# Fitting a minibinder to an ABC-type ATPase

The site on this target, the ATPase component of an ABC-type lipoprotein export system from Piscirickettsiaceae, mixes two kinds of chemistry. Aromatic and aliphatic side chains lie beside charged residues and exposed backbone, so a binder must cover the greasy parts without leaving the polar ones short of partners.

Target sequence: MTNPTSLFKTKSIYASGMGNPISLRLSAGQIGMISGESGSGKSQFLKALADLIEHQGETFVLDNQAWLDQRKILPAHWRKKVMYFSAETAWWLDKISAHFNEPLSDETLSAIGLERRLFEQNPDQLSSGEKQRFALLRGLAYQPTVLLLDEITANLDPKTEQQVEQLIQDYVQQHQACALWISHDPQQQTRLASSALHWQFSATAEGDA

Starting binder, 66 residues: MEEKKKELIRLVREAIKNLKNPKELIRLGKKIKKLVEENPELPQDDSVFFIVIDKLLEKVEEIIKQ

Predicted complex (target, then binder):
Amino acid sequence: MTNPTSLFKTKSIYASGMGNPISLRLSAGQIGMISGESGSGKSQFLKALADLIEHQGETFVLDNQAWLDQRKILPAHWRKKVMYFSAETAWWLDKISAHFNEPLSDETLSAIGLERRLFEQNPDQLSSGEKQRFALLRGLAYQPTVLLLDEITANLDPKTEQQVEQLIQDYVQQHQACALWISHDPQQQTRLASSALHWQFSATAEGDA
Amino acid sequence: MEEKKKELIRLVREAIKNLKNPKELIRLGKKIKKLVEENPELPQDDSVFFIVIDKLLEKVEEIIKQ
């Protein structure tokens, strides 16, 4: 009998906009939920973990049985392993398909309710929810170890939201991966959180008055 | 902020079109670097966009060192 091994850990992560430093650990297959008021630093925390903004503290991810230290790896390499997925997406090419190195299967598309024809369209012709789902698939193609999910189902109807949730749950199980998920939906938080893996952010540090 | 994000995307698109034009790539790379440095909140969409930007800036630095 072996205990689950930590896959991802943070020590005293702090970025501008957070109320206090955060330390946490996740093991393979775990989904941690993050909640809190707008402006409480949730997105800043995730962006710090992905090395997208200036921050203090330490972040480590397990890769091939060795701990990689964010401070000792090139940002481009870190960002492929510890990946931030935004509620708002950027598109810099004329077709959705041009953002992918490999074509997507019909099975993959249908699993989250995407039509094949959208894959060949200009991003400007897609809904925000369609772009969110393609941005998710685009990032997953890098096979990241840690998914930092910033309200990625906020623009989706309940059926499509559940399909995306299932995709993420399957991914973390099948790829020895983990996720942190910002959500304002209490039912989603209850559905997805692994036991005791819920962090609520506050806009002010304890003791400020 | 949306205006600066649109400009960053435009610069990245143009840089990708000019990967085989060293003078243009250096010029565009310097603009991208300046915009990102002056607006630390800009590349907040997702990591993939940042990865593309990092790759472009790496290529520019390699050309300058030659």

All structures and effects described here come from computer prediction, and none has been confirmed by experiment.

The binder meets the target with helix 1, helix 3 and the loop leading into helix 3. Every substitution is in the binder, and each mutant is compared with the parent sequence, the best design up to that point.

## The helices facing target R79 and W92

The first mutant combines F to E at position 50 with E to K at position 58, both in helix 3. Computed binding is about unchanged. The phenylalanine rests against target L52 and R79, whereas the glutamate leaves L52 and forms a salt bridge with R79. Binder D54 loses its own bridge to that arginine, so the gain may be only an exchange. The new lysine just grazes target L74, and the parent sequence stays.

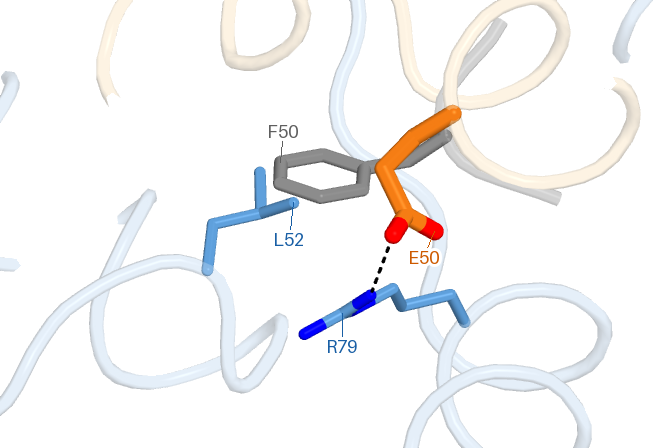
F to E at position 50 near target L52 and R79, with the old side chain gray, the new one orange and target residues blue. Throughout, dashed lines are the polar contacts of just the one model drawn; the discussion ignores those that don't recur across predictions.

With I to L at position 9 and F to M at position 49, the predicted effect is negative. The original residues, in helices 1 and 3, both lie against target A90 and W92. Their replacements keep W92 but lose A90, which suggests that shape matters here as well as hydrophobicity.

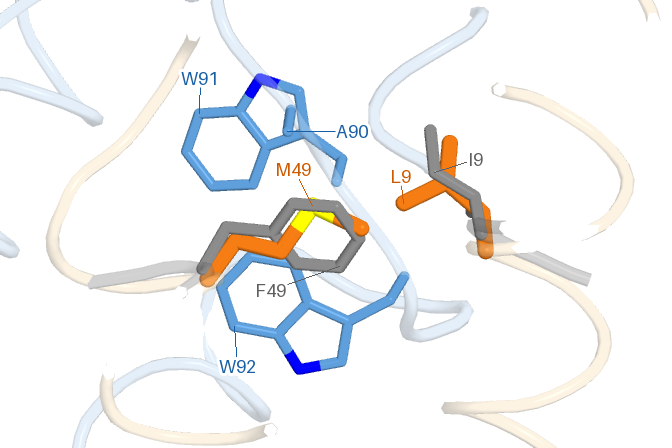
I to L at position 9 and F to M at position 49, with target A90, W91 and W92.

F to L at position 49, made alone, is disfavored by the calculation. Leucine still reaches target A90 and W92, so no lost partner explains the result. A broad, flat ring may simply cover this surface better.

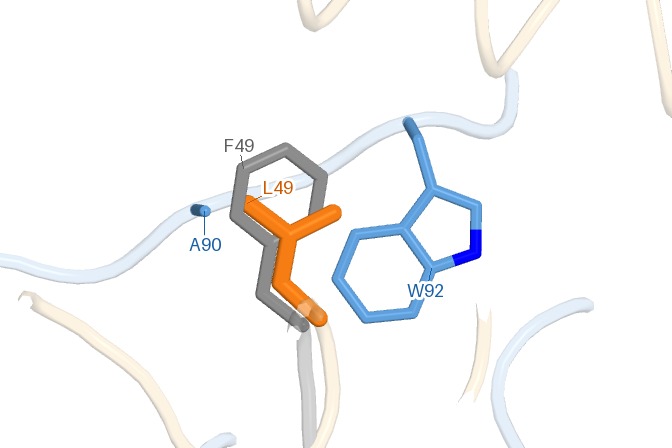
F to L at position 49 beside target A90 and W92.

K to Y at position 17, in helix 1, comes out ahead in the prediction. The lysine has no lasting contact with the target, and the tyrosine only brushes target D94. Elsewhere, binder Q44 shifts its hydrogen bond from target K47 to the backbone of target L52. These small changes do not clearly account for the gain, but this mutant becomes the parent sequence.

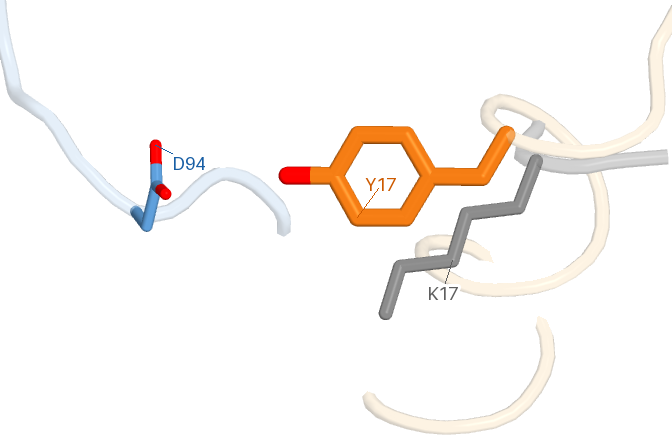
K to Y at position 17 near target D94.

When V to S at position 12 joins V to M at position 52, computed binding goes down sharply. The two valines meet target W92 from helices 1 and 3. Methionine keeps that contact, but the small, polar serine does not, probably leaving the tryptophan less well covered.

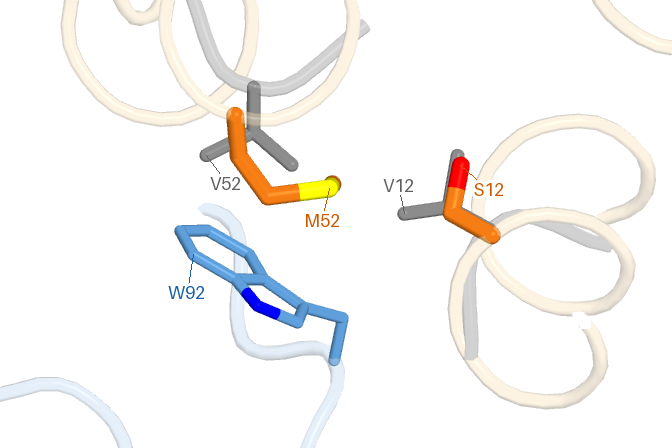
V to S at position 12 and V to M at position 52 around target W92.

Pairing V to S at position 12 with I to W at position 51 is strongly disfavored by the calculation. Serine again loses target W92. In helix 3, the isoleucine lies along target R79 and K80, while the bulkier tryptophan sits against A76 and K80. Serine is a suspect in both of these mutants, although it is never tested alone.

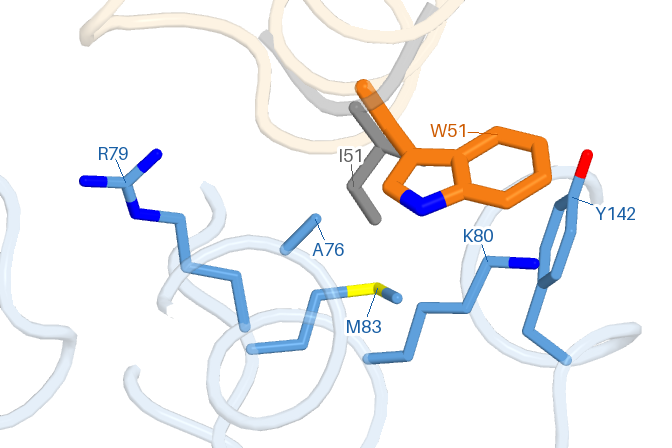
I to W at position 51 among target A76, R79, K80, M83 and Y142.

## The binder loop and neighboring helix 3

D to H at position 45, in the loop, has a roughly neutral predicted effect. Histidine gives up the aspartate's salt bridge to target K47, but keeps the packing on target E88 and the backbone hydrogen bond to target S86. The bridge appears dispensable, and the parent sequence is retained.

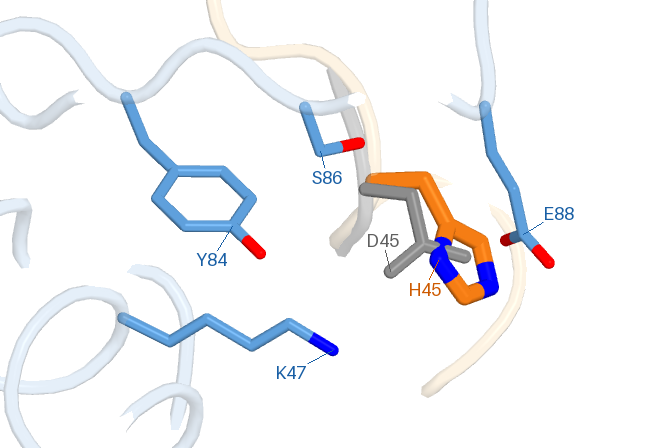
D to H at position 45 with target K47, Y84, S86 and E88.

The mutant with D to S at position 45 and D to N at position 46 comes out behind in the prediction. Serine keeps the same contacts that histidine does. Binder D46 forms a salt bridge with target R138 and a hydrogen bond to the backbone of target A90, and the uncharged asparagine loses both. Position 46 is therefore the likelier cause, though the pair leaves this open.

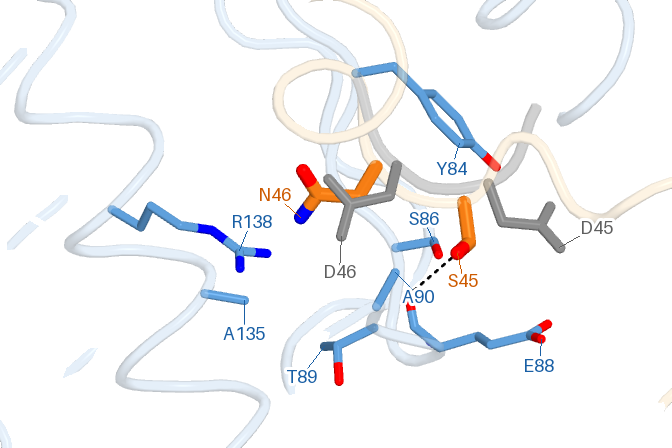
D to S at position 45 and D to N at position 46 near target S86, E88, A90 and R138.

For Q to I at position 44 with D to H at position 46, the predicted effect is strongly negative. Isoleucine cannot make the glutamine's hydrogen bond to the backbone of target L52. Histidine settles against target F85 and loses the links to A90 and R138. The loop is thus deprived of polar anchors at both positions, a plausible reason for so large a drop.

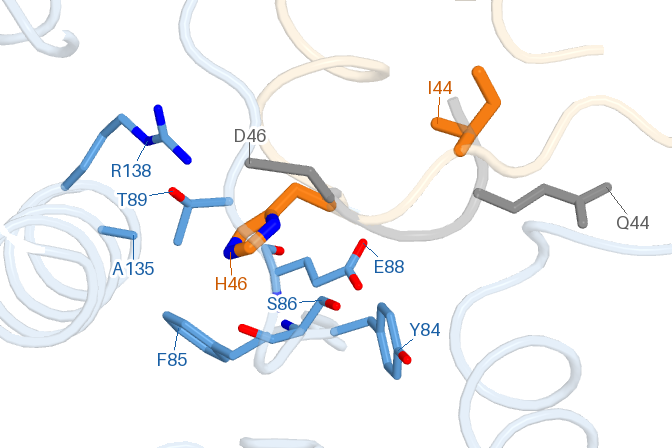
Q to I at position 44 and D to H at position 46 near target F85, S86 and R138.

V to I at position 52 leaves computed binding about level. Both branched side chains touch target W92, so the extra carbon seems to fit without adding anything. The parent sequence keeps its valine.

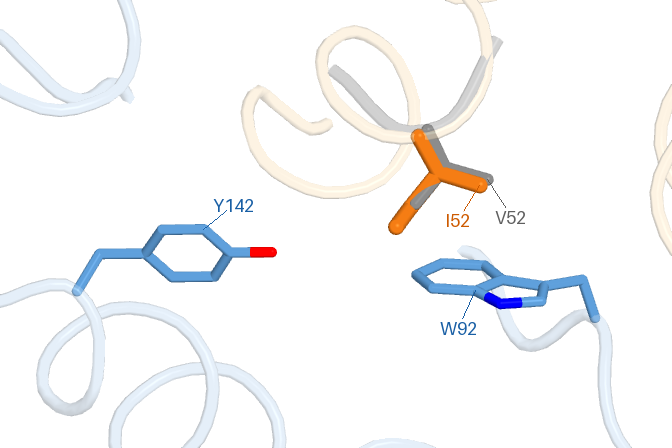
V to I at position 52 beside target W92 and Y142.

Q to E at position 44 together with I to D at position 51 comes out far behind in the prediction. Glutamate trades the hydrogen bond to target L52 for a salt bridge with target K47, while binder D45 loses its bridge to that lysine. Aspartate hydrogen-bonds to target Y142 but no longer packs along R79 and K80. The new polar contacts apparently fail to repay what is lost, including the cost of stripping water from charged groups.

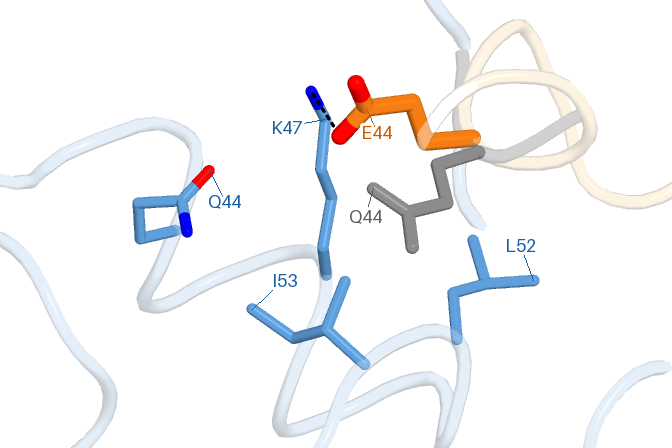
Q to E at binder position 44, with the target's own Q44, K47, L52 and I53.

With D to R at position 45, the calculation shows no clear preference. Reversing the charge replaces the salt bridge to target K47 with one to target E88, and the backbone hydrogen bond to target S86 persists. That bond needs no particular side chain, which may explain the tolerance. Arginine is not carried forward.

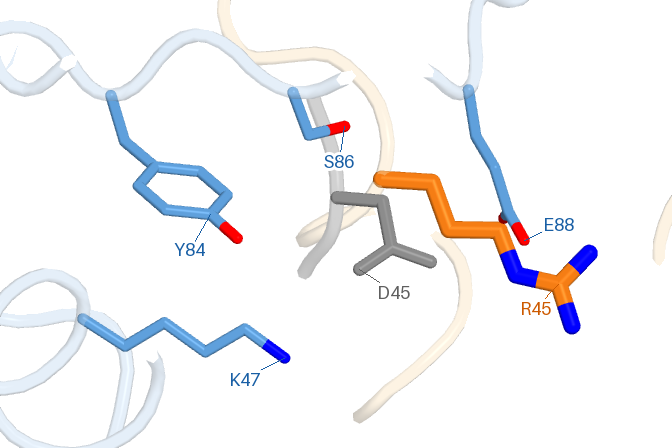
D to R at position 45 with target K47, Y84, S86 and E88.

Combining D to H at position 45 with F to Q at position 50 makes computed binding go up. Histidine again loses the bridge to target K47, but now touches T89 as well as E88, and binder K5 gains a salt bridge to target E88. Glutamine keeps the phenylalanine's contacts with target L52 and R79, and its amide may suit this partly charged surface. Since histidine alone is neutral, the gain may come from glutamine or from the combination. Both enter the parent sequence.

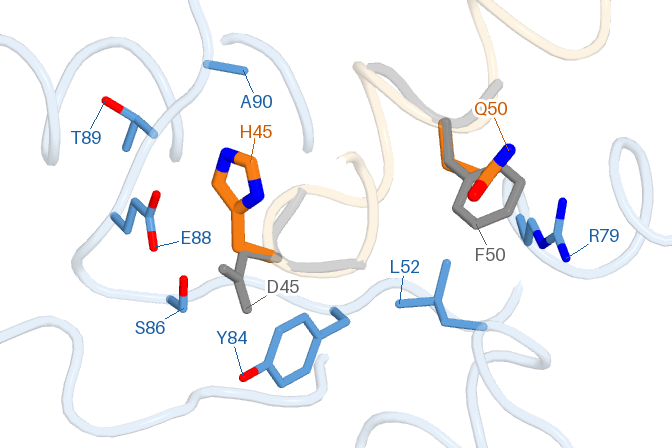
D to H at position 45 and F to Q at position 50, with target L52, R79, S86, E88 and T89.

## Along the target from Y84 to D94

F to I at position 49 has a negative predicted effect. Like leucine, isoleucine still contacts target A90 and W92. The repeated result supports the inference that an aliphatic side chain fills this spot less well than the aromatic ring.

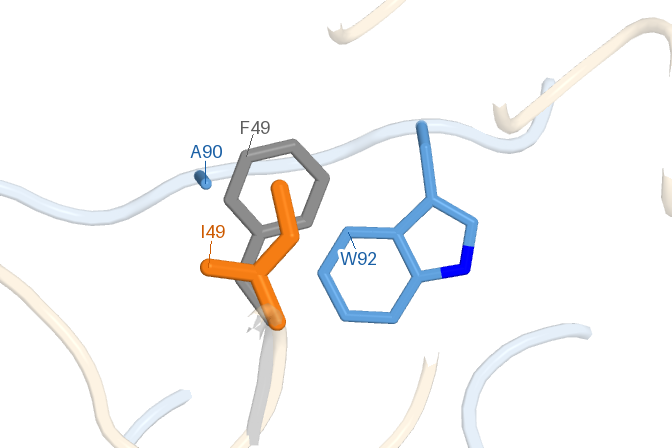
F to I at position 49 beside target A90 and W92.

R to K at position 13 with S to G at position 47 comes out about even in the prediction. In helix 1, lysine keeps the salt bridge to target D94 but loses the arginine's packing and hydrogen bond at target W92. In helix 3, glycine sheds the serine's side-chain contacts with target M83 and Y84, yet the hydrogen bond between its backbone and that of Y84 survives. The retained contacts may be the more important ones. Neither substitution is adopted.

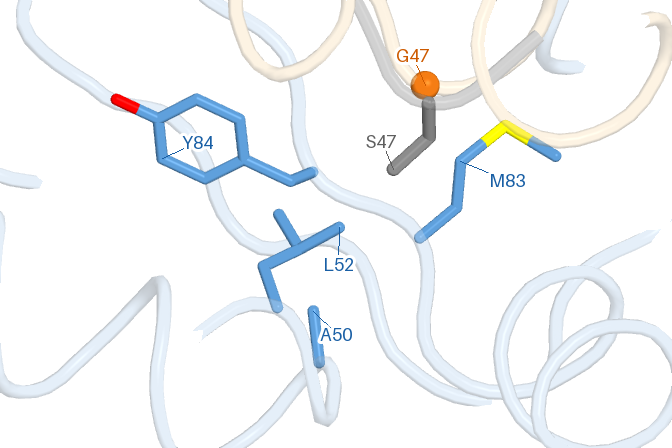
S to G at position 47 near target A50, L52, M83 and Y84.

After I to V at position 16, computed binding scarcely moves. The shorter side chain still reaches target L93 from helix 1, which seems to be enough. The parent sequence is unchanged.

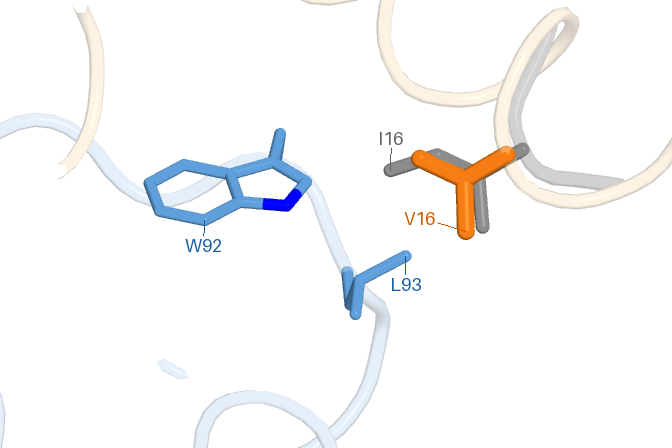
I to V at position 16 beside target W92 and L93.

H to Y at position 45 with D to E at position 46 is disfavored by the calculation. Tyrosine keeps the histidine's contacts and adds target A90, while glutamate preserves the bonds to target A90 and R138. The contacts offer no clear explanation, though the larger side chains may strain the loop.

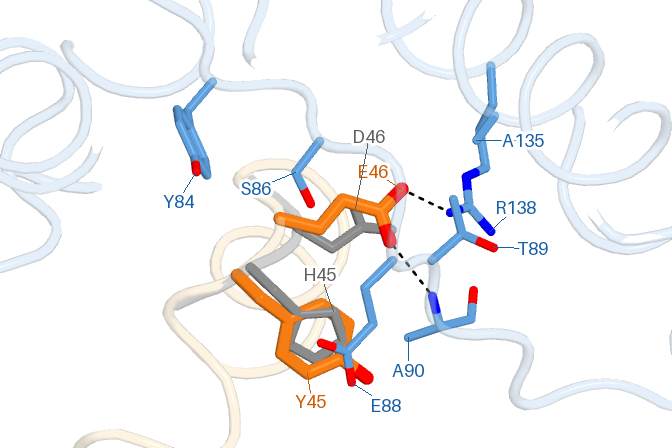
H to Y at position 45 and D to E at position 46 near target E88, T89, A90 and R138.

R to K at position 13, on its own, is neither favored nor disfavored by the calculation. Lysine again keeps the bridge to target D94 and loses W92, suggesting that a positive charge suffices. Arginine stays, and the result implies that the earlier glycine at position 47 also has little effect.

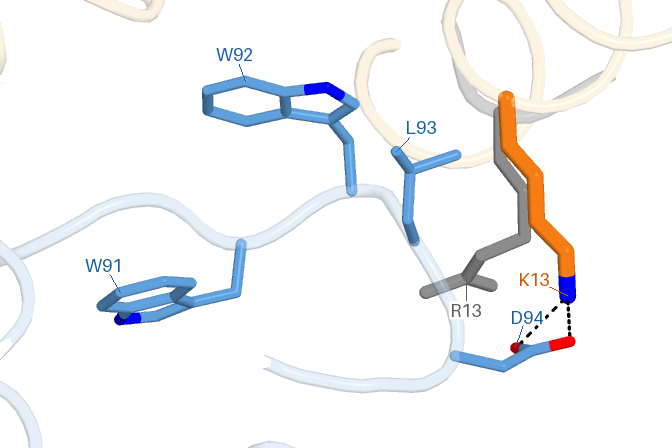
R to K at position 13 with target W91, W92, L93 and D94.

## The whole interface

The best design carries K to Y at position 17, D to H at position 45 and F to Q at position 50. It comes out far ahead of the starting binder in the prediction, with a confidently modelled interface. In that model, binder Y17 packs on target L93 and hydrogen-bonds to target D94, which may help explain its benefit.

Final binder: MEEKKKELIRLVREAIYNLKNPKELIRLGKKIKKLVEENPELPQHDSVFQIVIDKLLEKVEEIIKQ

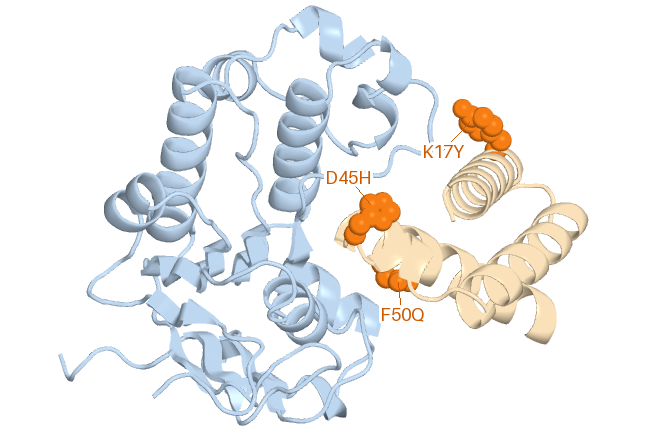
The final complex, with the target pale blue, the binder pale orange and side chains that differ from the start as orange spheres.

The predictions favor a close hydrophobic fit around target W92, supplied by binder I9, V12, V48, F49 and V52. Phenylalanine at position 49 is the best-supported requirement, since both leucine and isoleucine lower computed binding there. Positions 16 and 52 accept either valine or isoleucine.

Around this patch, the calculation favors tyrosine at binder position 17 and the pairing of H45 with Q50, and accepts arginine or lysine at position 13, opposite target D94. Evidence from paired substitutions also supports keeping binder D46 against target R138, binder Q44 at the backbone of target L52, and binder I51 along target R79 and K80.

On the same paired evidence, the predictions argue against serine at position 12, a bulky or acidic residue at position 51, and replacing either Q44 or D46 in the binder loop. A new salt bridge is not enough by itself to raise computed binding here, particularly when it only takes the place of another.